The binder covers a patch of a DUF1871 family protein from a Bacteroidales bacterium where loops meet helices. One loop carries a glutamate among nonpolar side chains, a helical stretch presents acidic residues and tyrosines, and the end of another helix adds alanine and methionine. The binder is an antibody Fv, numbered sequentially along each chain.

Target sequence: MEQKVTPNSLFDQVNALLSSWNPLEVPDYVADTEYKDYVYDILDILKSGKDMESYIYNDMFVRAMGLGPSESAEREISTLCRSIENVYKEYSKSYEKY

Starting design: VH: QVQLQESGPGLVKPSETLSLTCTVSGGSVSSSGYSWGWIRQPPGKGLEWIGSIGHKGTTVYNPSLKSRVTISVDTSKNQFSLKMNSMTAADTAVYYCARLGWFSSSSGPYFSGSYFDYWGQGTLVTVSS VL: QSALTQPPSVSGAPGQRVAISCTGSSANIGAGVDVHWYQQLPRTAPKLLIYGNNYRPSGVPDRFSGSQSGTSASLVITGLQPEDEADYFCQSRERRRLQQVFGTGTKVTVL

Backbone model:
Amino acid sequence: MEQKVTPNSLFDQVNALLSSWNPLEVPDYVADTEYKDYVYDILDILKSGKDMESYIYNDMFVRAMGLGPSESAEREISTLCRSIENVYKEYSKSYEKY
Amino acid sequence: QVQLQESGPGLVKPSETLSLTCTVSGGSVSSSGYSWGWIRQPPGKGLEWIGSIGHKGTTVYNPSLKSRVTISVDTSKNQFSLKMNSMTAADTAVYYCARLGWFSSSSGPYFSGSYFDYWGQGTLVTVSS
Amino acid sequence: QSALTQPPSVSGAPGQRVAISCTGSSANIGAGVDVHWYQQLPRTAPKLLIYGNNYRPSGVPDRFSGSQSGTSASLVITGLQPEDEADYFCQSRERRRLQQVFGTGTKVTVL
């Protein structure tokens, strides 16, 4: 049986990835709103094809949040970037299908 | 009831490294939802946040001090520690450890803030030759 | 880092009302980040007095109250008592990072 499922917006899917990563280690009930301001920048980067890994590590993690340097965070951010790109690819497929 | 107690030397020579430890009792440094902070107060002056460490070990530092500060946790001893290198006379202060809790004002547009609900008694660190 | 601005001192007679302002910026209080208050009695550690703008921990008398509007917050002490003579500090954080910011401190003198 085929059921039309409306996926969460791209914004919501990317926000869920940032909230799950939770680099500030805020409580779970805070995490779903803490990172929303960064999602807008990430969406712009996805559209432009610019260096997302550099943005998330240098501009967000280090400069804005005041964290790092951290080799473990660099690895986490690399994995996060792949996850965000996958979400973007799957979201784009849904829209291109029609 | 959570209690915090600072320990370490009261006297540090200029250019040397300060090393302080905070021992936590009545709670765990690994408890989710809390962070652990260091604050200092020069004699007769205000409070300055030095940095904090989260329950998974993520550190956040005051940008003005970041280049010479390291905060760490030892879960087996239920302690967290401060190292501050290149000490000068301007670093003479009472040093406090404290637990950082979170408050969510989930009603309305406010963002969650964090506050220091339990403090150690403080330890005076004097930088002098 | 930028401190939150407080008046250096305020004074009042026993039973009077005093208010302590705490002024931040659009990056902290003005962004809607909560304000907390601490009382520091002479030669003691600070003690949490108000959290989340206006909540009192258990044991804090209801003559202490807090509010927040715009880029500022206020602590009000009504029915001023001699034991209220202390330093008072506000605290908030930067909206986009876990940078904690304290106020410059206010000495309350009971006349």

All structures and binding outcomes described here are computed, not measured. In the starting model, heavy-chain Lys56 and Thr58 of CDR-H2 hydrogen-bond to target Glu25, while CDR-H3 lies over target Val26, Pro27, Tyr29 and Val30. In CDR-L3, light-chain Arg93 and Arg95 pair with target Glu34 and Asp37, and the next residues reach target Tyr38, Ala64, Met65 and Leu24. In each round, a script makes substitutions in the baseline, the best design so far.

Round 1 makes heavy-chain K56M and G57N in CDR-H2. Lys56 rests against target Glu25 and shares a backbone hydrogen bond with it, while Gly57 only grazes it. Predicted affinity falls, and the baseline stays. The variant has no reliable pose, so its contacts cannot explain the loss.

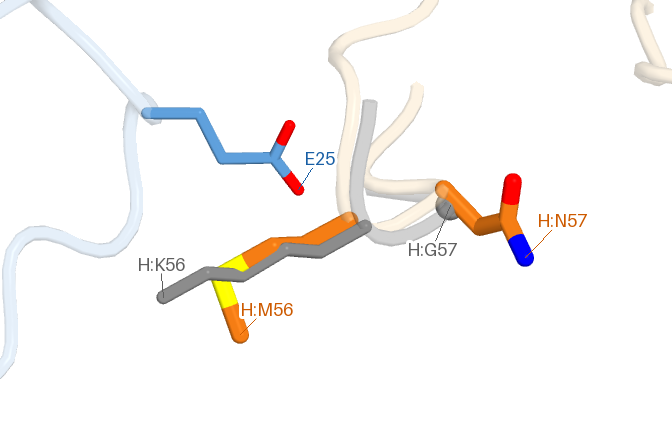
Heavy-chain K56M and G57N beside target Glu25, with old side chains in gray, new ones in orange and target residues in blue. In every panel, a dashed line is a polar contact in that particular model; the text follows the consensus of the predictions, so the two can differ.

Round 2 tries heavy-chain V60I, at a CDR-H2 valine that brushes target Met65 and Leu67. Predicted affinity is about the same, and valine is retained. Isoleucine does reach target Leu24 and Leu67 and pack against them, but the added nonpolar contact apparently counts for little.

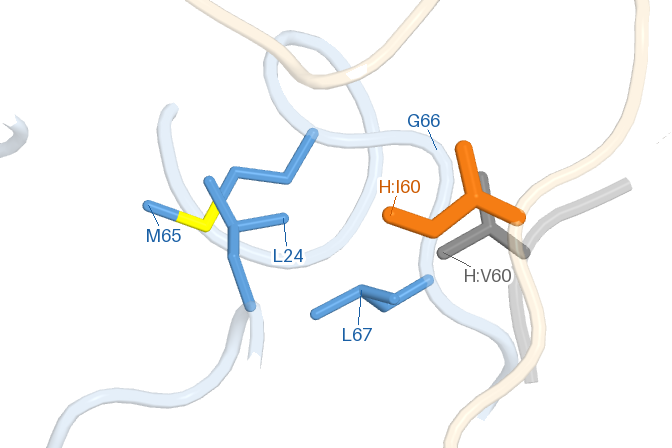
Heavy-chain V60I with target Leu24, Met65, Gly66 and Leu67.

Round 3 combines heavy-chain G57Y, at the edge of target Glu25, with light-chain R93Y, where arginine forms a salt bridge to target Glu34. The result is a predicted loss, and both are dropped. The model cannot place this variant with confidence. Tyrosine has no positive charge to offer the glutamate, although a ring in place of glycine could also be responsible.

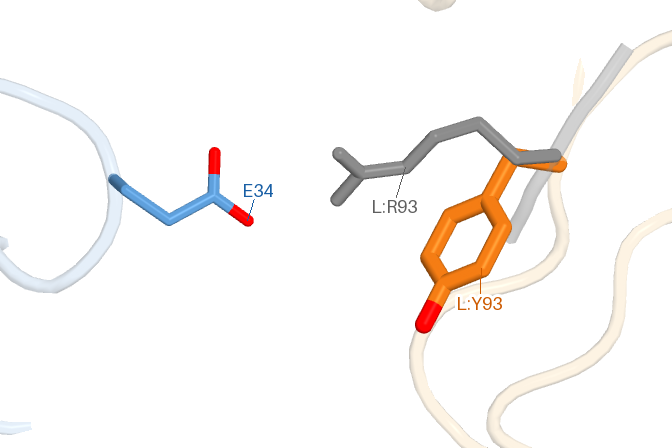
Light-chain R93Y, laid onto the earlier design's pose, beside target Glu34.

Round 4 pairs heavy-chain G57L with light-chain R97K. The glycine skims target Glu25; the arginine lies against target Ala64 and Met65 and hydrogen-bonds to the alanine's backbone. Predicted affinity falls, leaving the baseline unchanged, and no dependable pose emerges. Three different replacements of heavy-chain Gly57 have now accompanied losses. The loop may need glycine's backbone freedom, but each replacement comes with another substitution.

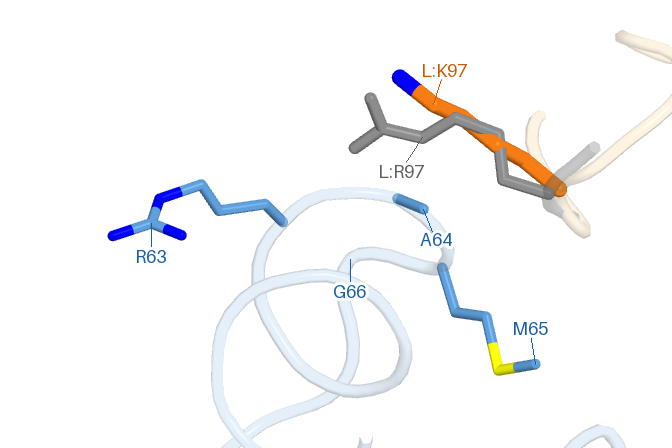
Light-chain R97K with target Arg63, Ala64, Met65 and Gly66.

In round 5 the substitutions are heavy-chain H55G and light-chain R96K. His55 of CDR-H2 makes marginal contact with target Glu25, and Arg96 has a backbone hydrogen bond to target Tyr38. The pair brings a predicted loss and is set aside. Glycine might loosen the loop, and lysine keeps the charge without arginine's broad guanidinium group, but the pose is too uncertain to support either explanation.

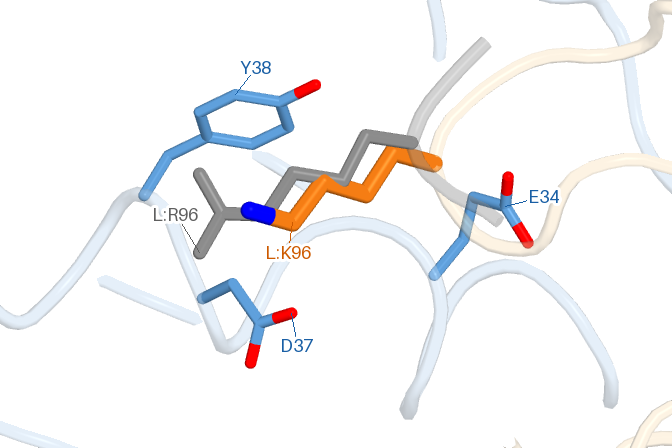
Light-chain R96K near target Glu34, Asp37 and Tyr38.

Round 6 introduces heavy-chain G54P and light-chain R95Y. Gly54 of CDR-H2 hardly meets target Glu25, whereas Arg95 forms a salt bridge with target Asp37. Predicted affinity falls steeply, and the baseline stands. There is no trustworthy pose to inspect. Proline restricts the backbone and tyrosine removes a charge pair, so both loops may suffer.

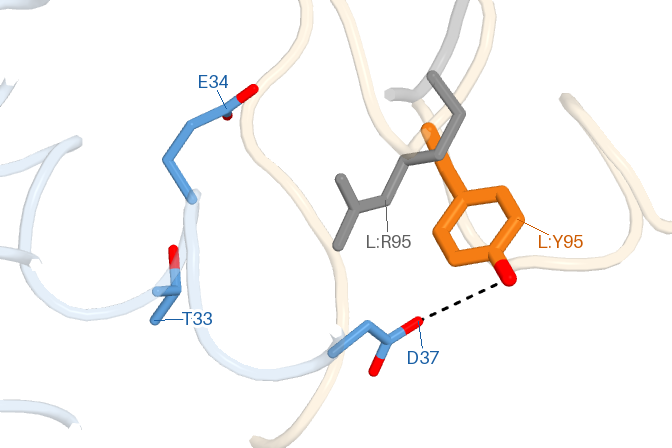
Light-chain R95Y with target Thr33, Glu34 and Asp37.

Round 7 tests heavy-chain H55I with light-chain R95V, replacing the histidine that grazes target Glu25 and the arginine paired with target Asp37. A predicted loss follows, and neither is kept. The new contacts cannot be assigned reliably. Valine cannot form a salt bridge, which is a plausible cost, though its effect is inseparable from that of the isoleucine.

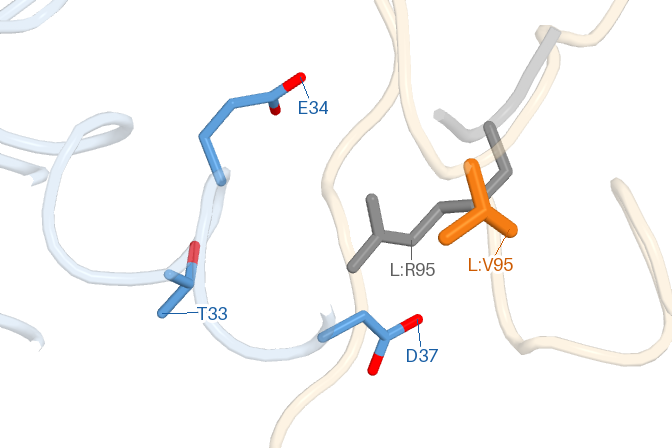
Light-chain R95V with target Thr33, Glu34 and Asp37.

Round 8 makes heavy-chain T58F and S104F. Thr58 sits against target Glu25, hydrogen-bonding through both backbone and side chain, and Ser104 of CDR-H3 leans on target Tyr29. Predicted affinity falls, so the pair is discarded. The model settles on no firm pose. One or both sites may lack room for a phenyl ring.

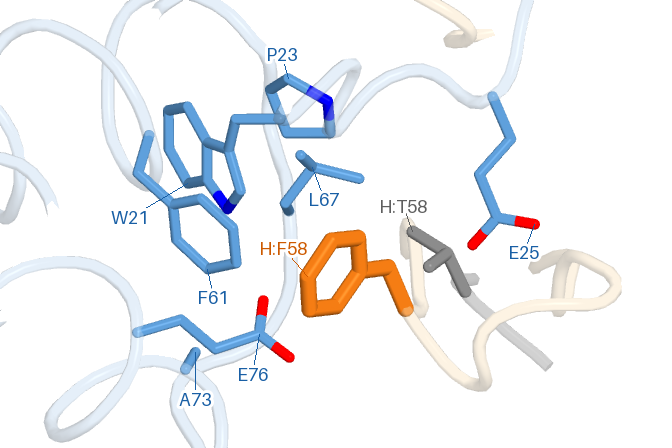
Heavy-chain T58F among target residues including Trp21, Pro23, Glu25 and Leu67.

Round 9 makes heavy-chain T58A alone, at the threonine whose hydroxyl bonds to target Glu25. Predicted affinity holds roughly level, and the baseline keeps threonine. Alanine gives up the side-chain hydrogen bond but preserves the backbone bond and the packing. The hydroxyl therefore seems dispensable, perhaps because water serves the glutamate about as well.

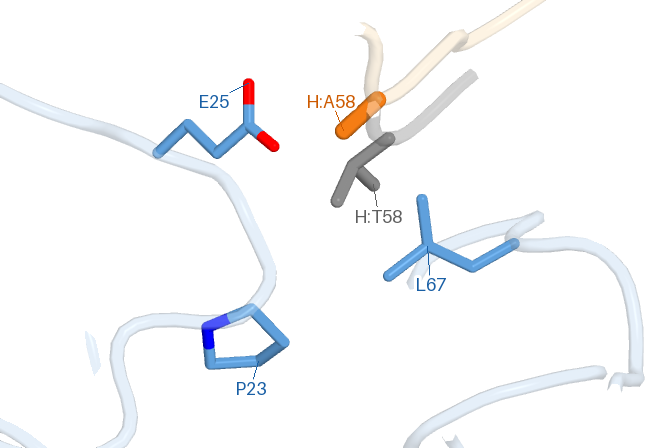
Heavy-chain T58A with target Pro23, Glu25 and Leu67.

Round 10 tries heavy-chain G54A, at a glycine only just in contact with target Glu25. Predicted affinity rises, and this design becomes the baseline. Alanine packs against Glu25, and light-chain Leu98 gains contact with target Val26. The methyl group probably fills a small gap or steadies CDR-H2. Unlike the proline of round 6, alanine keeps the backbone amide hydrogen and imposes no ring on the loop.

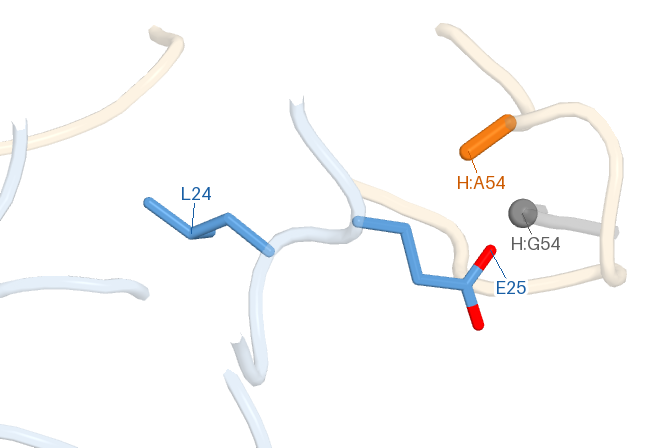
Heavy-chain G54A beside target Leu24 and Glu25.

Round 11 turns to heavy-chain F103L, a CDR-H3 position without persistent target contact. Predicted affinity scarcely changes, and phenylalanine stays. Leucine makes no lasting contact either, which may explain the tolerance. The backbone hydrogen bond between heavy-chain Lys56 and target Glu25 disappears without evident cost.

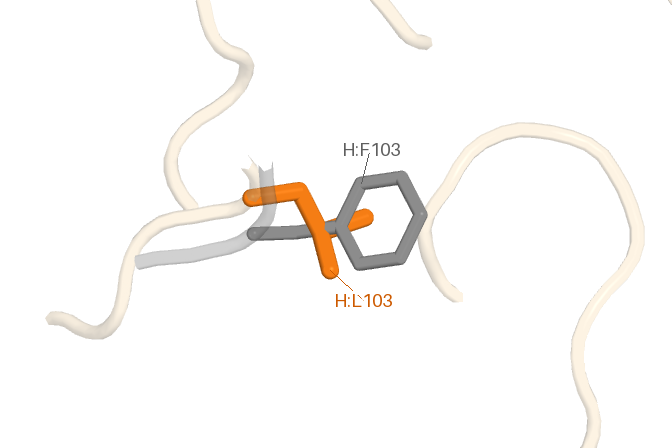
Heavy-chain F103L, with no target residue near enough to be drawn.

Round 12 changes neighbors in CDR-L3 with light-chain R97N and L98F. Arg97 contacts target Ala64 and Met65 and bonds to the Ala64 backbone; Leu98 covers target Leu24 and Val26. The outcome is a predicted loss, and the baseline is retained. Phenylalanine keeps leucine's partners, but asparagine holds only the packing against Ala64, and light-chain Arg96 stops packing against target Tyr38. The shorter side chain at position 97 is a reasonable suspect, although the bulkier ring could also displace the loop.

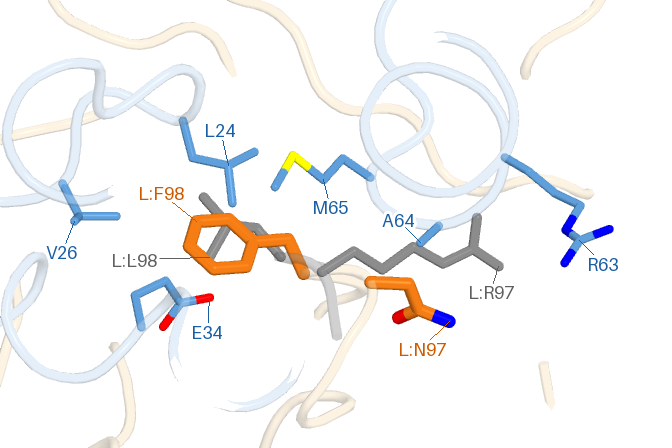
Light-chain R97N and L98F with target residues including Leu24, Val26, Ala64 and Met65.

Round 13 brings heavy-chain G33N and S106Y. Gly33 of CDR-H1 lightly touches target Pro27, and Ser106 of CDR-H3 has no steady partner on the target. There is a predicted gain, and both enter the baseline. Asparagine merely brushes target Pro27 and Tyr29, and tyrosine makes no sustained contact. The contacts do not explain the gain or show which substitution supplies it.

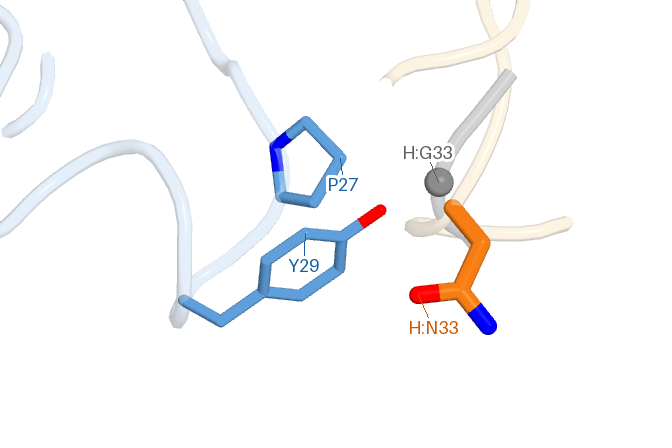
Heavy-chain G33N near target Pro27 and Tyr29.

Round 14 combines heavy-chain N33F with light-chain R97K. Asn33 skims target Pro27 and Tyr29, while Arg97 packs against target Ala64 and bonds to its backbone. Predicted affinity falls, and neither is carried forward. Phenylalanine settles against Tyr29, and lysine touches Ala64 without the hydrogen bond. Heavy-chain Tyr110 gains contact with target Lys36 and Tyr40, and heavy-chain Ser112 bonds to target Glu34. Meanwhile, heavy-chain Ser104 leaves target Tyr29 and light-chain Leu98 leaves target Val26. The new contacts may come at the expense of a better fit, for which either substitution could be responsible.

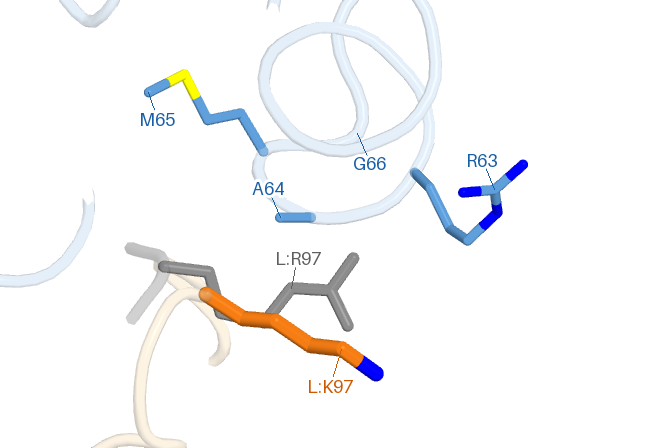
Light-chain R97K beside target Arg63, Ala64, Met65 and Gly66.

Round 15 makes heavy-chain F111Y and light-chain L98P. Phe111 of CDR-H3 rests on target Thr33 in the baseline, and Leu98 on target Leu24 and Val26. Predicted affinity rises, and the baseline takes both. Tyrosine lies against target Val30, and proline against target Leu24 and Met65. Light-chain Arg96 adds packing with target Asp37, while light-chain Arg97 loses its hydrogen bond to target Ala64, suggesting that this bond is not essential. Proline may hold CDR-L3 in a suitable shape, or tyrosine may find a better seat; the two effects are not separated.

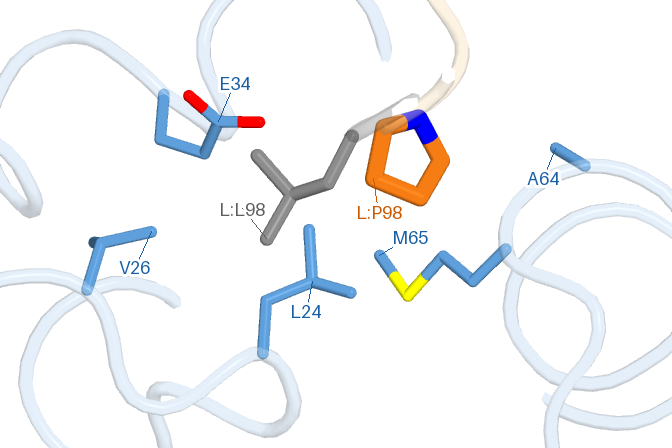
Light-chain L98P with target Leu24, Val26, Glu34, Ala64 and Met65.

Round 16 pairs heavy-chain T58A with light-chain R95Q. Thr58 now touches target Leu24 and Leu67 as well as packing and bonding with target Glu25, and Arg95 still bridges to target Asp37. The variant shows a predicted loss and is not adopted. Alanine retains only its packing and backbone bond with Glu25, and glutamine scarcely reaches Asp37. New hydrogen bonds join heavy-chain Gly57 to target Glu25 and light-chain Arg96 to target Tyr55, and heavy-chain Tyr111 meets target Asp37, but these do not compensate. Since T58A alone is neutral in round 9, the missing salt bridge is the likelier cause, with the caution that the baseline has since changed.

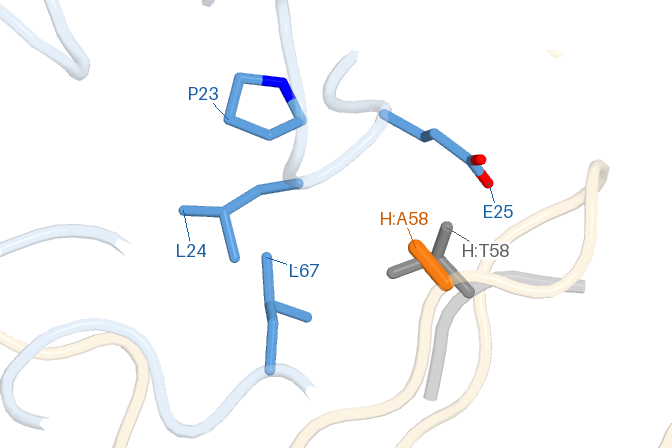
Heavy-chain T58A with target Pro23, Leu24, Glu25 and Leu67.

The best design overall is that of round 15, carrying heavy-chain G33N, G54A, S106Y and F111Y and light-chain L98P. Its predicted gain over the start is large, and its interface is modelled with confidence.

Final design: VH: QVQLQESGPGLVKPSETLSLTCTVSGGSVSSSNYSWGWIRQPPGKGLEWIGSIAHKGTTVYNPSLKSRVTISVDTSKNQFSLKMNSMTAADTAVYYCARLGWFSSYSGPYYSGSYFDYWGQGTLVTVSS VL: QSALTQPPSVSGAPGQRVAISCTGSSANIGAGVDVHWYQQLPRTAPKLLIYGNNYRPSGVPDRFSGSQSGTSASLVITGLQPEDEADYFCQSRERRRPQQVFGTGTKVTVL

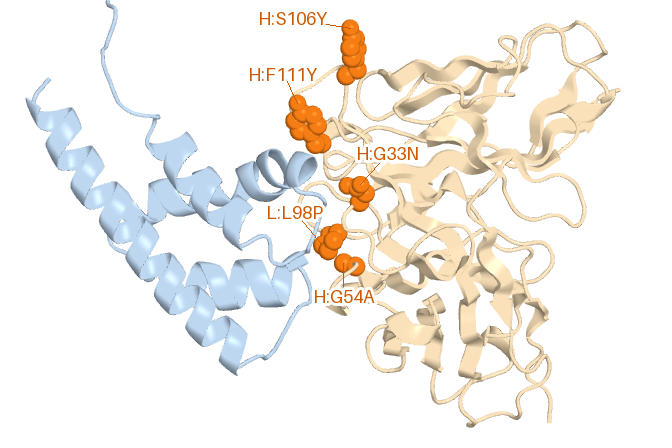
The whole final complex, with the target in pale blue, the binder in pale orange and side chains that differ from the start as orange spheres.

Against this target, the predictions favor positive charge facing the acidic helical surface. Light-chain Arg93, Arg95 and Arg96 form salt bridges with target Glu34, Asp37 and Asp41, respectively, and light-chain Arg97 lies against target Ala64. Around target Glu25, they favor a compact CDR-H2, with alanine at heavy-chain position 54, a small side chain at 58, and backbone hydrogen bonds from 56 and 58. Heavy-chain Lys66 in the framework adds a bond to the backbone of target Gly66. The nonpolar surface suits rings: heavy-chain Trp102 covers target Val26, Pro27 and Val30, heavy-chain Tyr111 joins it at Val30, and light-chain Pro98 meets target Leu24 and Met65. Heavy-chain Asn33 and Tyr106 are favored as a pair, for reasons that remain unclear.

The predictions argue against replacing the CDR-L3 arginines, even with lysine at 96 or 97. They also disfavor replacing heavy-chain His55 or Gly57, or putting proline at heavy-chain position 54 or phenylalanine at 58. All of these cautions rest on paired substitutions, and the best supported is to keep light-chain Arg95 opposite target Asp37.